# Reading the interface of a minibinder and a bacterial monooxygenase

The starting design is an 81-residue helical minibinder that lays its third and fourth helices against its target, a bacterial antibiotic biosynthesis monooxygenase. All structures and binding outcomes here come from computation, not experiment.

Target sequence: MIYGVVSVRVKAGKLREFLELFKSNAITVRQEKGCIQYIPVVDIDVSLPIQALDKNVVTILETWESLAALRDHFATPHMAAYFKKEKDLIEGVSLKMLQEA

Starting design: SEEILREILDYAEEQGASDEVLAALEHLLEHAEEFEGLDSSEIVLLAIRIIIEYAKENGLDDKTVLQAMGFVIFVVFYRDQ

The two are predicted to dock like this:
């Protein structure tokens, strides 16, 4: 199992458009062999003392069966089209690729 | 074009990529004419295809392939160029 946590900083005023783009592509991504989870999430304020909040960041939770599944994911035409469209909606991205400890 | 392929390779060198990753990215330059006139999505897809075929021919593991693909995607879409 390979886990991904992607932090996407979305441009001011572009959140709705970004989520529409992401969710449309995610329908296709979830049909990929080895995709277990692919979901956009946003912060929810539950007022915990150590909670960090950033309303302009969308977090992507990903789970892949293997590195081969992740490799194949990046080789798809729908991801290349998605990256091109997302470029104009975001200010930055960071990625953590994770395994169970 | 050859310019974007050179930028990808130069960035990977700056980041200390392994010799195997650098070799895969250098292999893209051998195909530079095939990249003429392509948009960003087409560049990435072609580059990834070439990297995958190179990896099959040279026995590269999935981690090495992912690293090479990552430099292509990052430079084309995420690095301000």
């Amino acid at each position: 199992m390979i886990y991904g946590v992607v932090s996407v900083r979305v441009k001011a005023g572009k959140l709705r458009e970004f989520l529409e783009l992401f969710k449309s592509n995610a329908i296709t991504v979830r049909q990929e062999k080895g995709c277990i989870q692919y979901i956009p999430v946003v912060d929810i304020d539950v007022s915990l003392p150590i909670q960090a909040l950033d309303k302009n960041v969308v977090t992507i939770l990903e789970t892949w069966e293997s590195l081969a599944a992740l490799r194949d994911h990046f080789a798809t035409p729908h991801m290349a089209a998605y990256f091109k469209k997302e470029k104009d909606l975001i200010e930055g991205v960071s990625l953590k690729m994770l395994q169970e400890a | 074009s050859e310019e974007i392929l050179r930028e990808i390779l130069d960035y990977a060198e700056e980041q200390g990529a392994s010799d195997e990753v650098l070799a895969a990215l250098e292999h893209l330059l051998e195909h530079a004419e095939e990249f003429e006139g392509l948009d960003s999505s087409e560049i990435v897809l072609l580059a990834i295809r070439i990297i995958i075929e190179y990896a099959k021919e040279n026995g590269l593991d999935d981690k090495t392939v992912l690293q090479a693909m990552g430099f292509v995607i990052f430079v084309v879409f995420y690095r301000d160029q």

On the binder's helix 4, D62 forms a salt bridge with target R71, and L66 nestles among target L67, L70, R71 and F74. Binder M69, I73, F77 and Y78 continue this largely nonpolar stripe toward target F83, I90 and V93. Helix 3 covers target A75, P77 and A80, while binder D39, in a loop, pairs with target K84.

Each candidate carries mutations in the binder and is compared with the template, the best design so far.

## Candidate 1: S41→A/K63→L/L66→F

Problem: What follows from making S41 in helix 3 and K63 in helix 4 nonpolar, while enlarging L66?

Solution: The candidate is predicted to bind more weakly and is set aside. L63 leans on target L67 more than lysine does, but A41 lacks serine's hydrogen bond to the backbone of target A80, and F66 loses leucine's contact with target R71. These mutations arrive together, so none can be singled out.

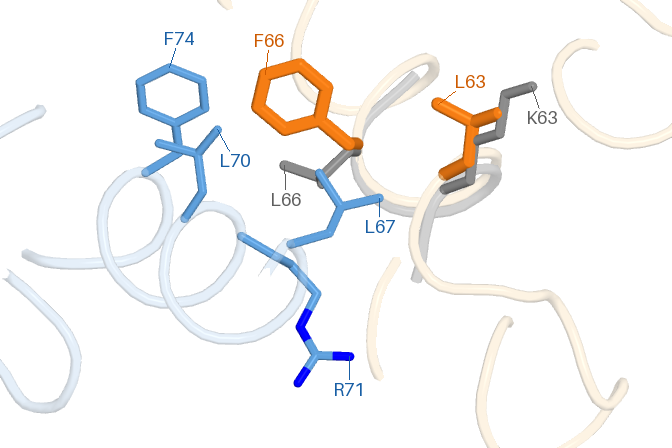
L66→F and K63→L beside target L67, L70, R71 and F74, with old side chains gray, new ones orange and target residues blue. Each close-up shows one of several predicted models, with close polar atoms joined by dashes; the description keeps to bonds found in a majority of the models.

## Candidate 2: D39→L/L45→F

Problem: How does the binder fare with leucine for a loop aspartate and an aromatic ring in helix 3?

Solution: It scores far below the template, which stays. Uncharged L39 cannot keep the salt bridge and only grazes target K84. F45 reaches target T76 and P77 but leaves A80. Binder S41 also loses its hydrogen bond, and binder M69 parts from target F74 and A75, suggesting a disturbance that spreads along the interface.

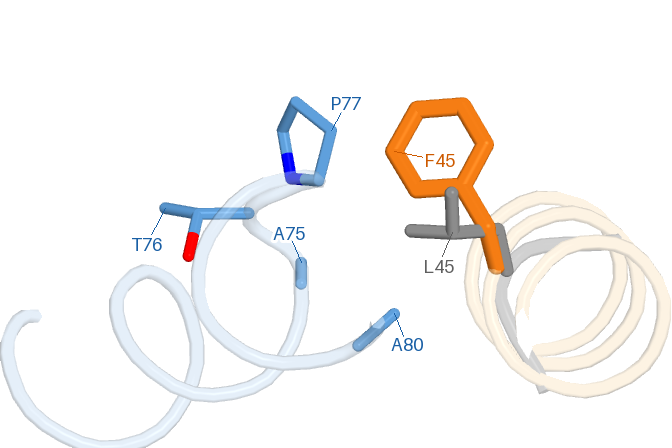
L45→F near target A75, T76, P77 and A80.

## Candidate 3: I48→V/M69→Q

Problem: What if I48 in helix 3 shrinks and M69 in helix 4 turns polar?

Solution: This pair is predicted to bind more tightly and becomes the template. V48 still touches target A75. Q69 trades methionine's nonpolar contacts with target R71, F74 and A75 for a hydrogen bond to the R71 backbone. Binder I52 also meets R71, while binder L45 leaves target A80. Satisfying a backbone polar group may be the benefit, though neither mutation is tested alone.

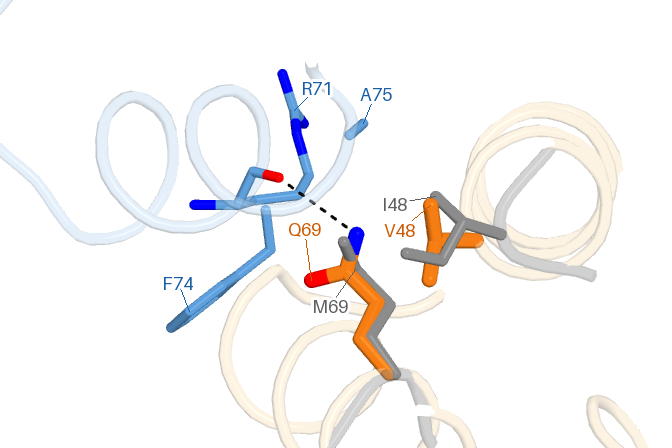
M69→Q and I48→V with target R71, F74 and A75.

## Candidate 4: D62→Y/L66→M

Problem: Can helix 4 take tyrosine at 62 together with flexible methionine at 66?

Solution: The candidate scores far below the template and is dropped. No reliable binding arrangement emerges, so its contacts cannot be read. Tyrosine lacks the charge that pairs D62 with target R71 and needs much more room, but methionine could also contribute.

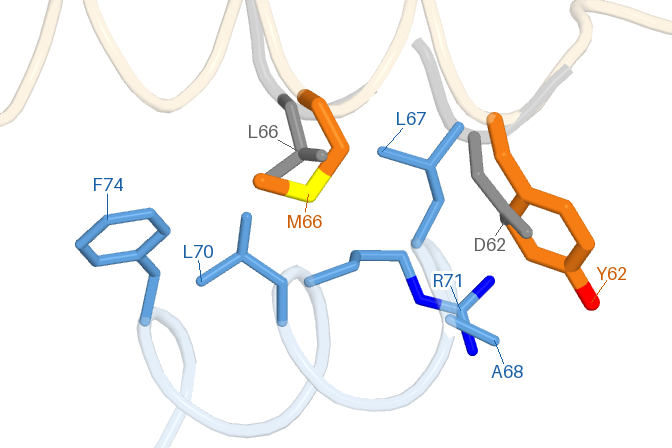
L66→M and D62→Y with target L67, A68, L70, R71 and F74.

## Candidate 5: S41→A

Problem: What happens when S41 alone loses its hydroxyl?

Solution: Predicted binding is about the same, and the template keeps serine. A41 gives up the hydrogen bond to target A80, yet rests against A80 and K84. That bond appears dispensable, or the new contact makes up for it.

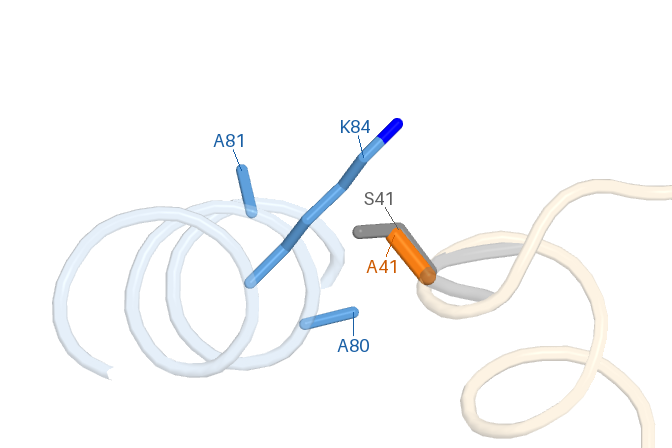
S41→A beside target A80, A81 and K84.

## Candidate 6: L45→E/L66→M/Q81→M

Problem: What comes of an acid in helix 3, with methionines at 66 and the binder's last position?

Solution: Binding is predicted to be far weaker, so nothing carries forward. M66 keeps leucine's partners, and M81 lies along target K87, I90 and E91. However, E45 loses target T76 and places a charge against nonpolar P77. Binder S41 and Q69 lose their hydrogen bonds to the target backbone, and binder I52 leaves R71. The poorly matched charge is a plausible cause, though not an isolated one.

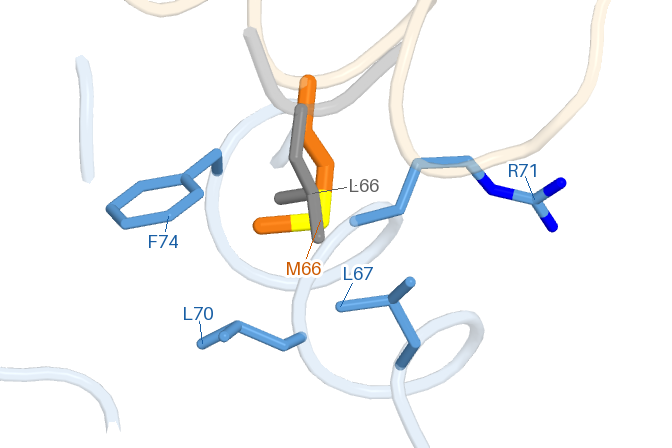
L66→M among target L67, L70, R71 and F74.

## Candidate 7: D62→Y

Problem: How does tyrosine at 62 behave with L66 left in place?

Solution: It scores far below the template and is discarded. Again the binder finds no dependable placement, so this mutation suffices for an outcome like candidate 4's. Aspartate fits against target L67 and A68 while pairing with R71. A large ring may be too bulky for that spot, besides lacking the charge.

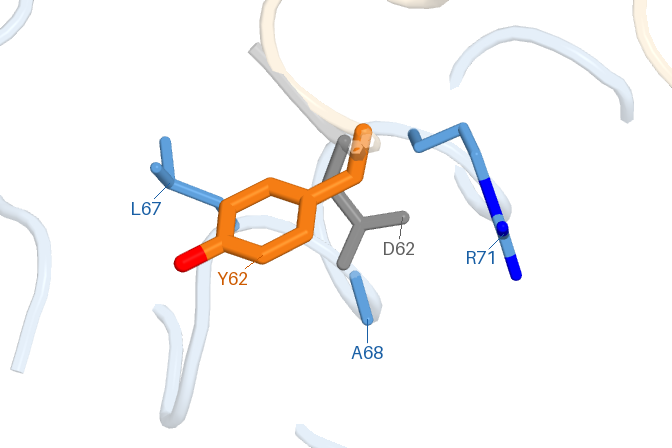
D62→Y near target L67, A68 and R71.

## Candidate 8: D39→R/Y78→F

Problem: What is the effect of reversing the loop charge at 39 and removing the hydroxyl of Y78 in helix 4?

Solution: The pair is predicted to bind far more weakly, and the template stands. R39 puts a positive charge near target K84, replacing attraction with likely repulsion. F78 keeps tyrosine's neighbours and adds target K87, but cannot hydrogen-bond to E86. Binder Q81 gains a hydrogen bond to the target backbone while binder S41 loses its own. Either mutation, or both, could be responsible.

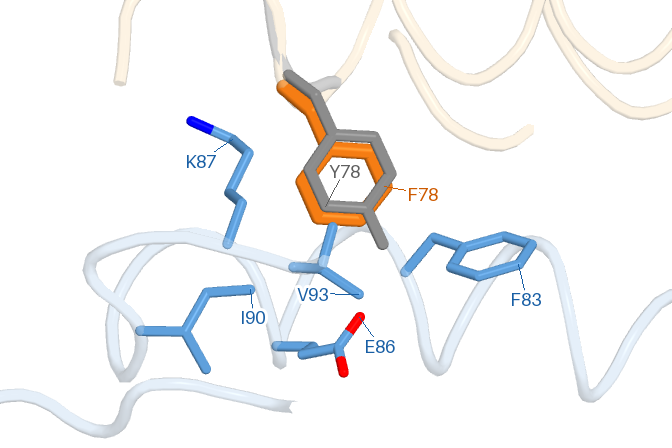
Y78→F with target F83, E86, K87, I90 and V93.

## Candidate 9: E13→K/I50→K/A55→G

Problem: What do lysines in helices 1 and 3, plus a glycine in helix 3, do to the design?

Solution: This candidate scores above the template and replaces it. None of these positions touches the target consistently, before or after, although binder L45 gains contact with target A75. The contacts do not really explain the improvement, which may come indirectly through the binder's fold or charge.

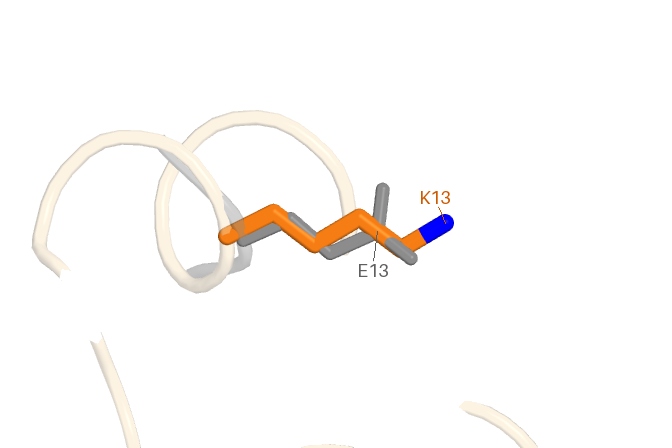
E13→K, with no target residue close enough to be drawn.

## Candidate 10: Q81→L

Problem: How does leucine compare with glutamine at the binder's very end?

Solution: It is predicted to bind more tightly and joins the template. Glutamine only brushes target K87, I90 and E91, whereas L81 settles against I90 and E91. Leucine probably extends the nonpolar patch that binder Y78 forms around I90. Methionine also reaches this patch in candidate 6, where other mutations obscure its effect.

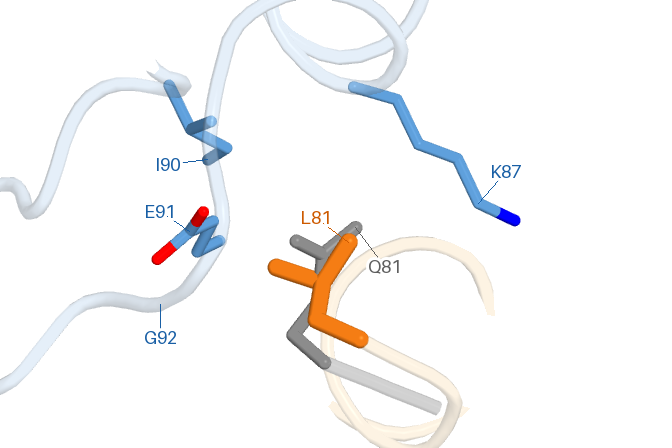
Q81→L beside target K87, I90, E91 and G92.

## Candidate 11: L66→F

Problem: What does phenylalanine at 66 do by itself?

Solution: The candidate scores below the template, so leucine stays. F66 retains target L67, L70 and F74 but loses R71, as in candidate 1. Binder Q69 picks up contact with F74, evidently without making up the difference. A flat, rigid ring seems to match this hollow less well than branched leucine.

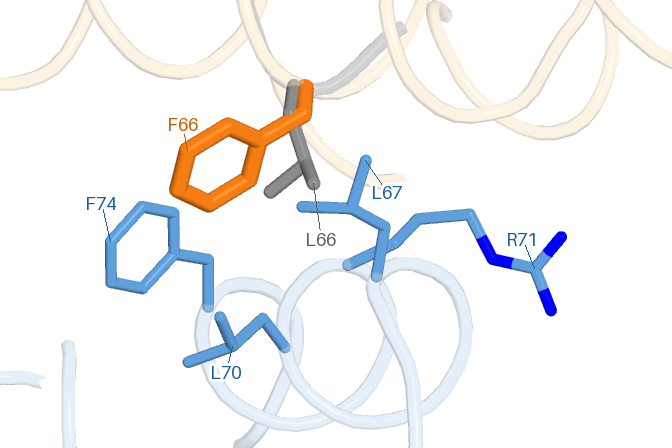
L66→F among target L67, L70, R71 and F74.

## Candidate 12: R49→F/L66→W

Problem: How do large aromatics fare at 49 in helix 3 and 66 in helix 4?

Solution: Far weaker binding is predicted, and both are left behind. The complex is too uncertain to interpret. Phenylalanine cannot reproduce the hydrogen bond from R49 to the backbone of target A75, and tryptophan may crowd the hollow that leucine fills.

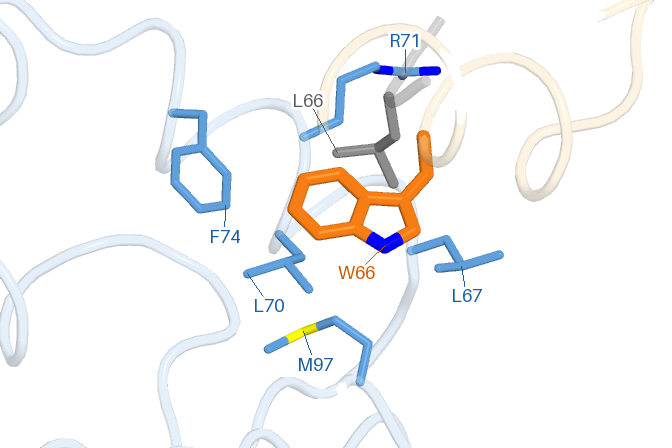
L66→W with target L67, L70, R71, F74 and M97.

## Candidate 13: L45→Q/L66→E/Y78→W

Problem: What if two leucines become polar while Y78 grows to tryptophan?

Solution: The result scores far below the template, which is retained. With no trustworthy docking, only the original contacts offer clues. E66 would put a charge among nonpolar target L67, L70 and F74, Q45 would bring an amide against P77, and W78 lacks the hydroxyl that bonds to E86. Their separate costs are unknown.

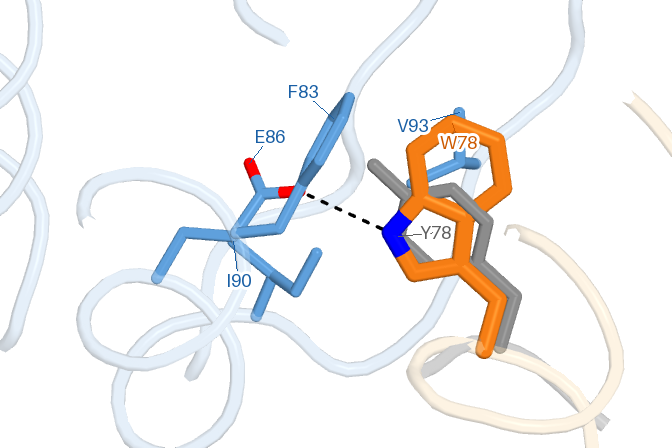
Y78→W with target F83, E86, I90 and V93.

## Candidate 14: D62→N

Problem: What changes when position 62 keeps its size but loses its charge?

Solution: The candidate scores about level with the template, and aspartate remains. N62 still sits against target L67 and A68, and a hydrogen bond to R71 replaces the salt bridge. Taken with the tyrosine result, this suggests that compact shape and a polar link matter more here than charge.

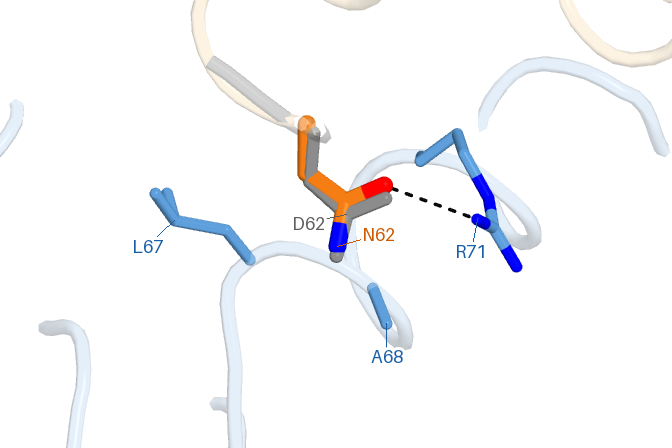
D62→N near target L67, A68 and R71.

## Candidate 15: F77→W

Problem: How does a larger ring at 77 in helix 4 affect the design?

Solution: Predicted binding is essentially unchanged, so F77 is kept. W77 holds on to target F83 and K84 and also reaches K87, while binder L45 takes over from binder S41 in resting against target A80. There seems to be room for tryptophan, but no clear reward.

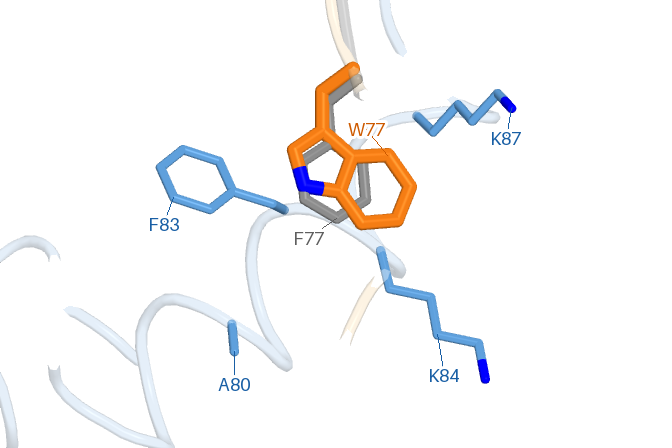
F77→W with target A80, F83, K84 and K87.

## Candidate 16: I52→L/L66→F/Q69→N

Problem: What results from combining F66 with leucine at 52 in helix 3 and a shorter amide at 69?

Solution: The combination is predicted to bind far more weakly and is not adopted. L52 preserves contact with target R71, but F66 loses it, and N69 hardly reaches R71 and makes no hydrogen bond to its backbone. Binder L45 also leaves target A75 and T76. The drop exceeds that of F66 alone, perhaps because asparagine is too short.

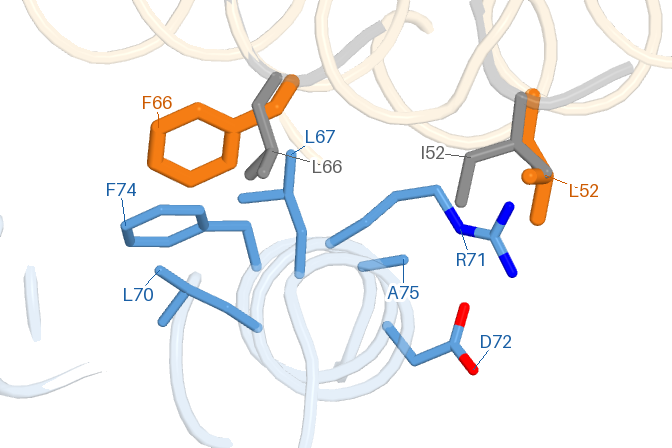
L66→F and I52→L with target L67, L70, R71, D72, F74 and A75.

## Candidate 17: S41→A

Problem: How does alanine at 41 compare with serine in the current template?

Solution: The two score about the same, and serine stays. Both touch target A80 and K84, so this time no new partner at 41 offsets the missing hydrogen bond. That bond probably contributes little.

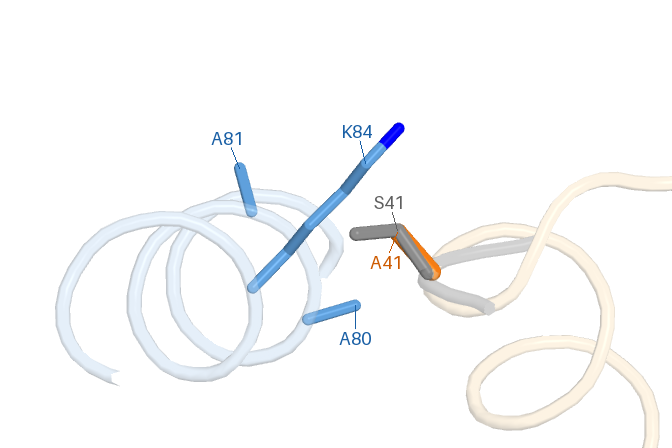
S41→A next to target A80, A81 and K84.

## Candidate 18: I52→M/I73→P/F77→L

Problem: What happens with methionine at 52, proline within helix 4 and leucine at 77?

Solution: This candidate scores far below the template and is passed over. P73 loses isoleucine's hold on target F74 and F83, and L77 keeps F83 but swaps K84 for K87. M52 adds target A75, yet binder Q69 loses its hydrogen bond and binder K56 comes near the like-charged target R71. Proline cannot donate a backbone hydrogen bond and may distort the helix, making it the likeliest, though unproven, cause.

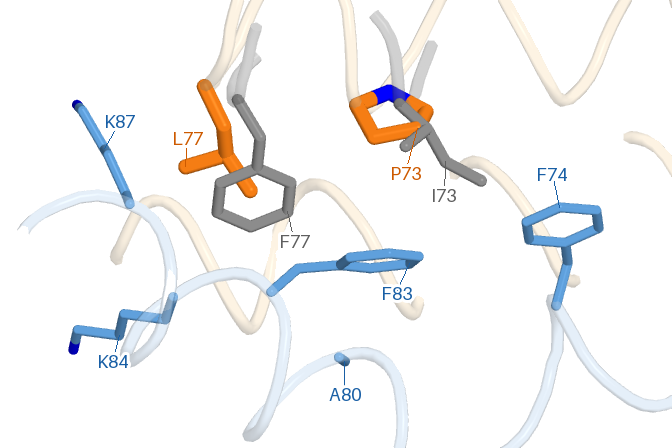
F77→L and I73→P with target F74, A80, F83, K84 and K87.

## Candidate 19: D62→N/L66→F

Problem: How do asparagine at 62 and phenylalanine at 66 behave together?

Solution: They are predicted to bind more weakly, leaving the template unchanged. N62 hydrogen-bonds to target R71 and touches A68, while F66 meets only L70 and F74, and both lose L67. Since N62 alone is neutral and F66 alone scores lower, phenylalanine probably accounts for the decline.

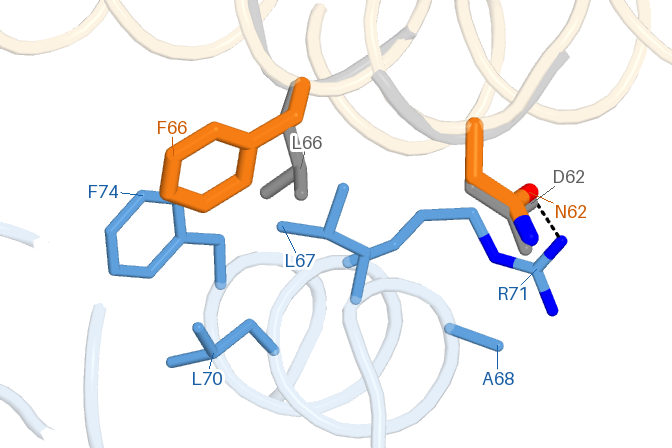
L66→F and D62→N with target L67, A68, L70, R71 and F74.

## The final design

The best design is candidate 10, carrying E13→K/I48→V/I50→K/A55→G/M69→Q/Q81→L. It scores far above the start, and its interface is modelled with confidence.

Final sequence: SEEILREILDYAKEQGASDEVLAALEHLLEHAEEFEGLDSSEIVLLAVRKIIEYGKENGLDDKTVLQAQGFVIFVVFYRDL

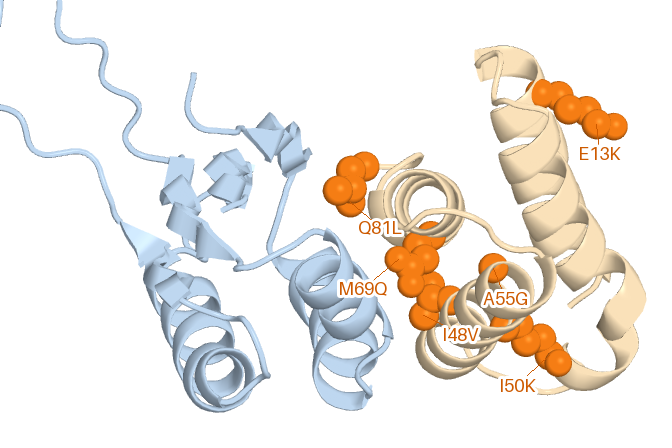
The final complex, with the target pale blue, the binder pale orange and side chains that differ from the start as orange spheres.

## What this target wants

The predictions favor a nonpolar stripe along binder helix 4, supported by polar links. Leucine at 66 suits the hollow formed by target L67, L70, R71 and F74. Binder I73 bridges target F74 and F83, either aromatic tested at 77 covers F83 and K84, and binder Y78 and L81 surround target I90. Position 81 gives the one gain traceable to a single mutation.

Around target R71, the favored choices are compact aspartate or asparagine at 62 and glutamine at 69, which reaches the backbone. Binder L45 and V48 cover the target stretch from A75 to P77, and position 41 accepts serine or alanine. The best design also keeps binder D39 paired with target K84, R49 bonded to the target A75 backbone and Y78 bonded to target E86, although none is tested alone.

The predictions most clearly disfavor tyrosine at 62 and phenylalanine at 66. On the weaker evidence of combined mutations, they also argue against polar residues at 45, tryptophan or glutamate at 66, a shorter amide at 69, proline at 73 and loss of the acid at 39.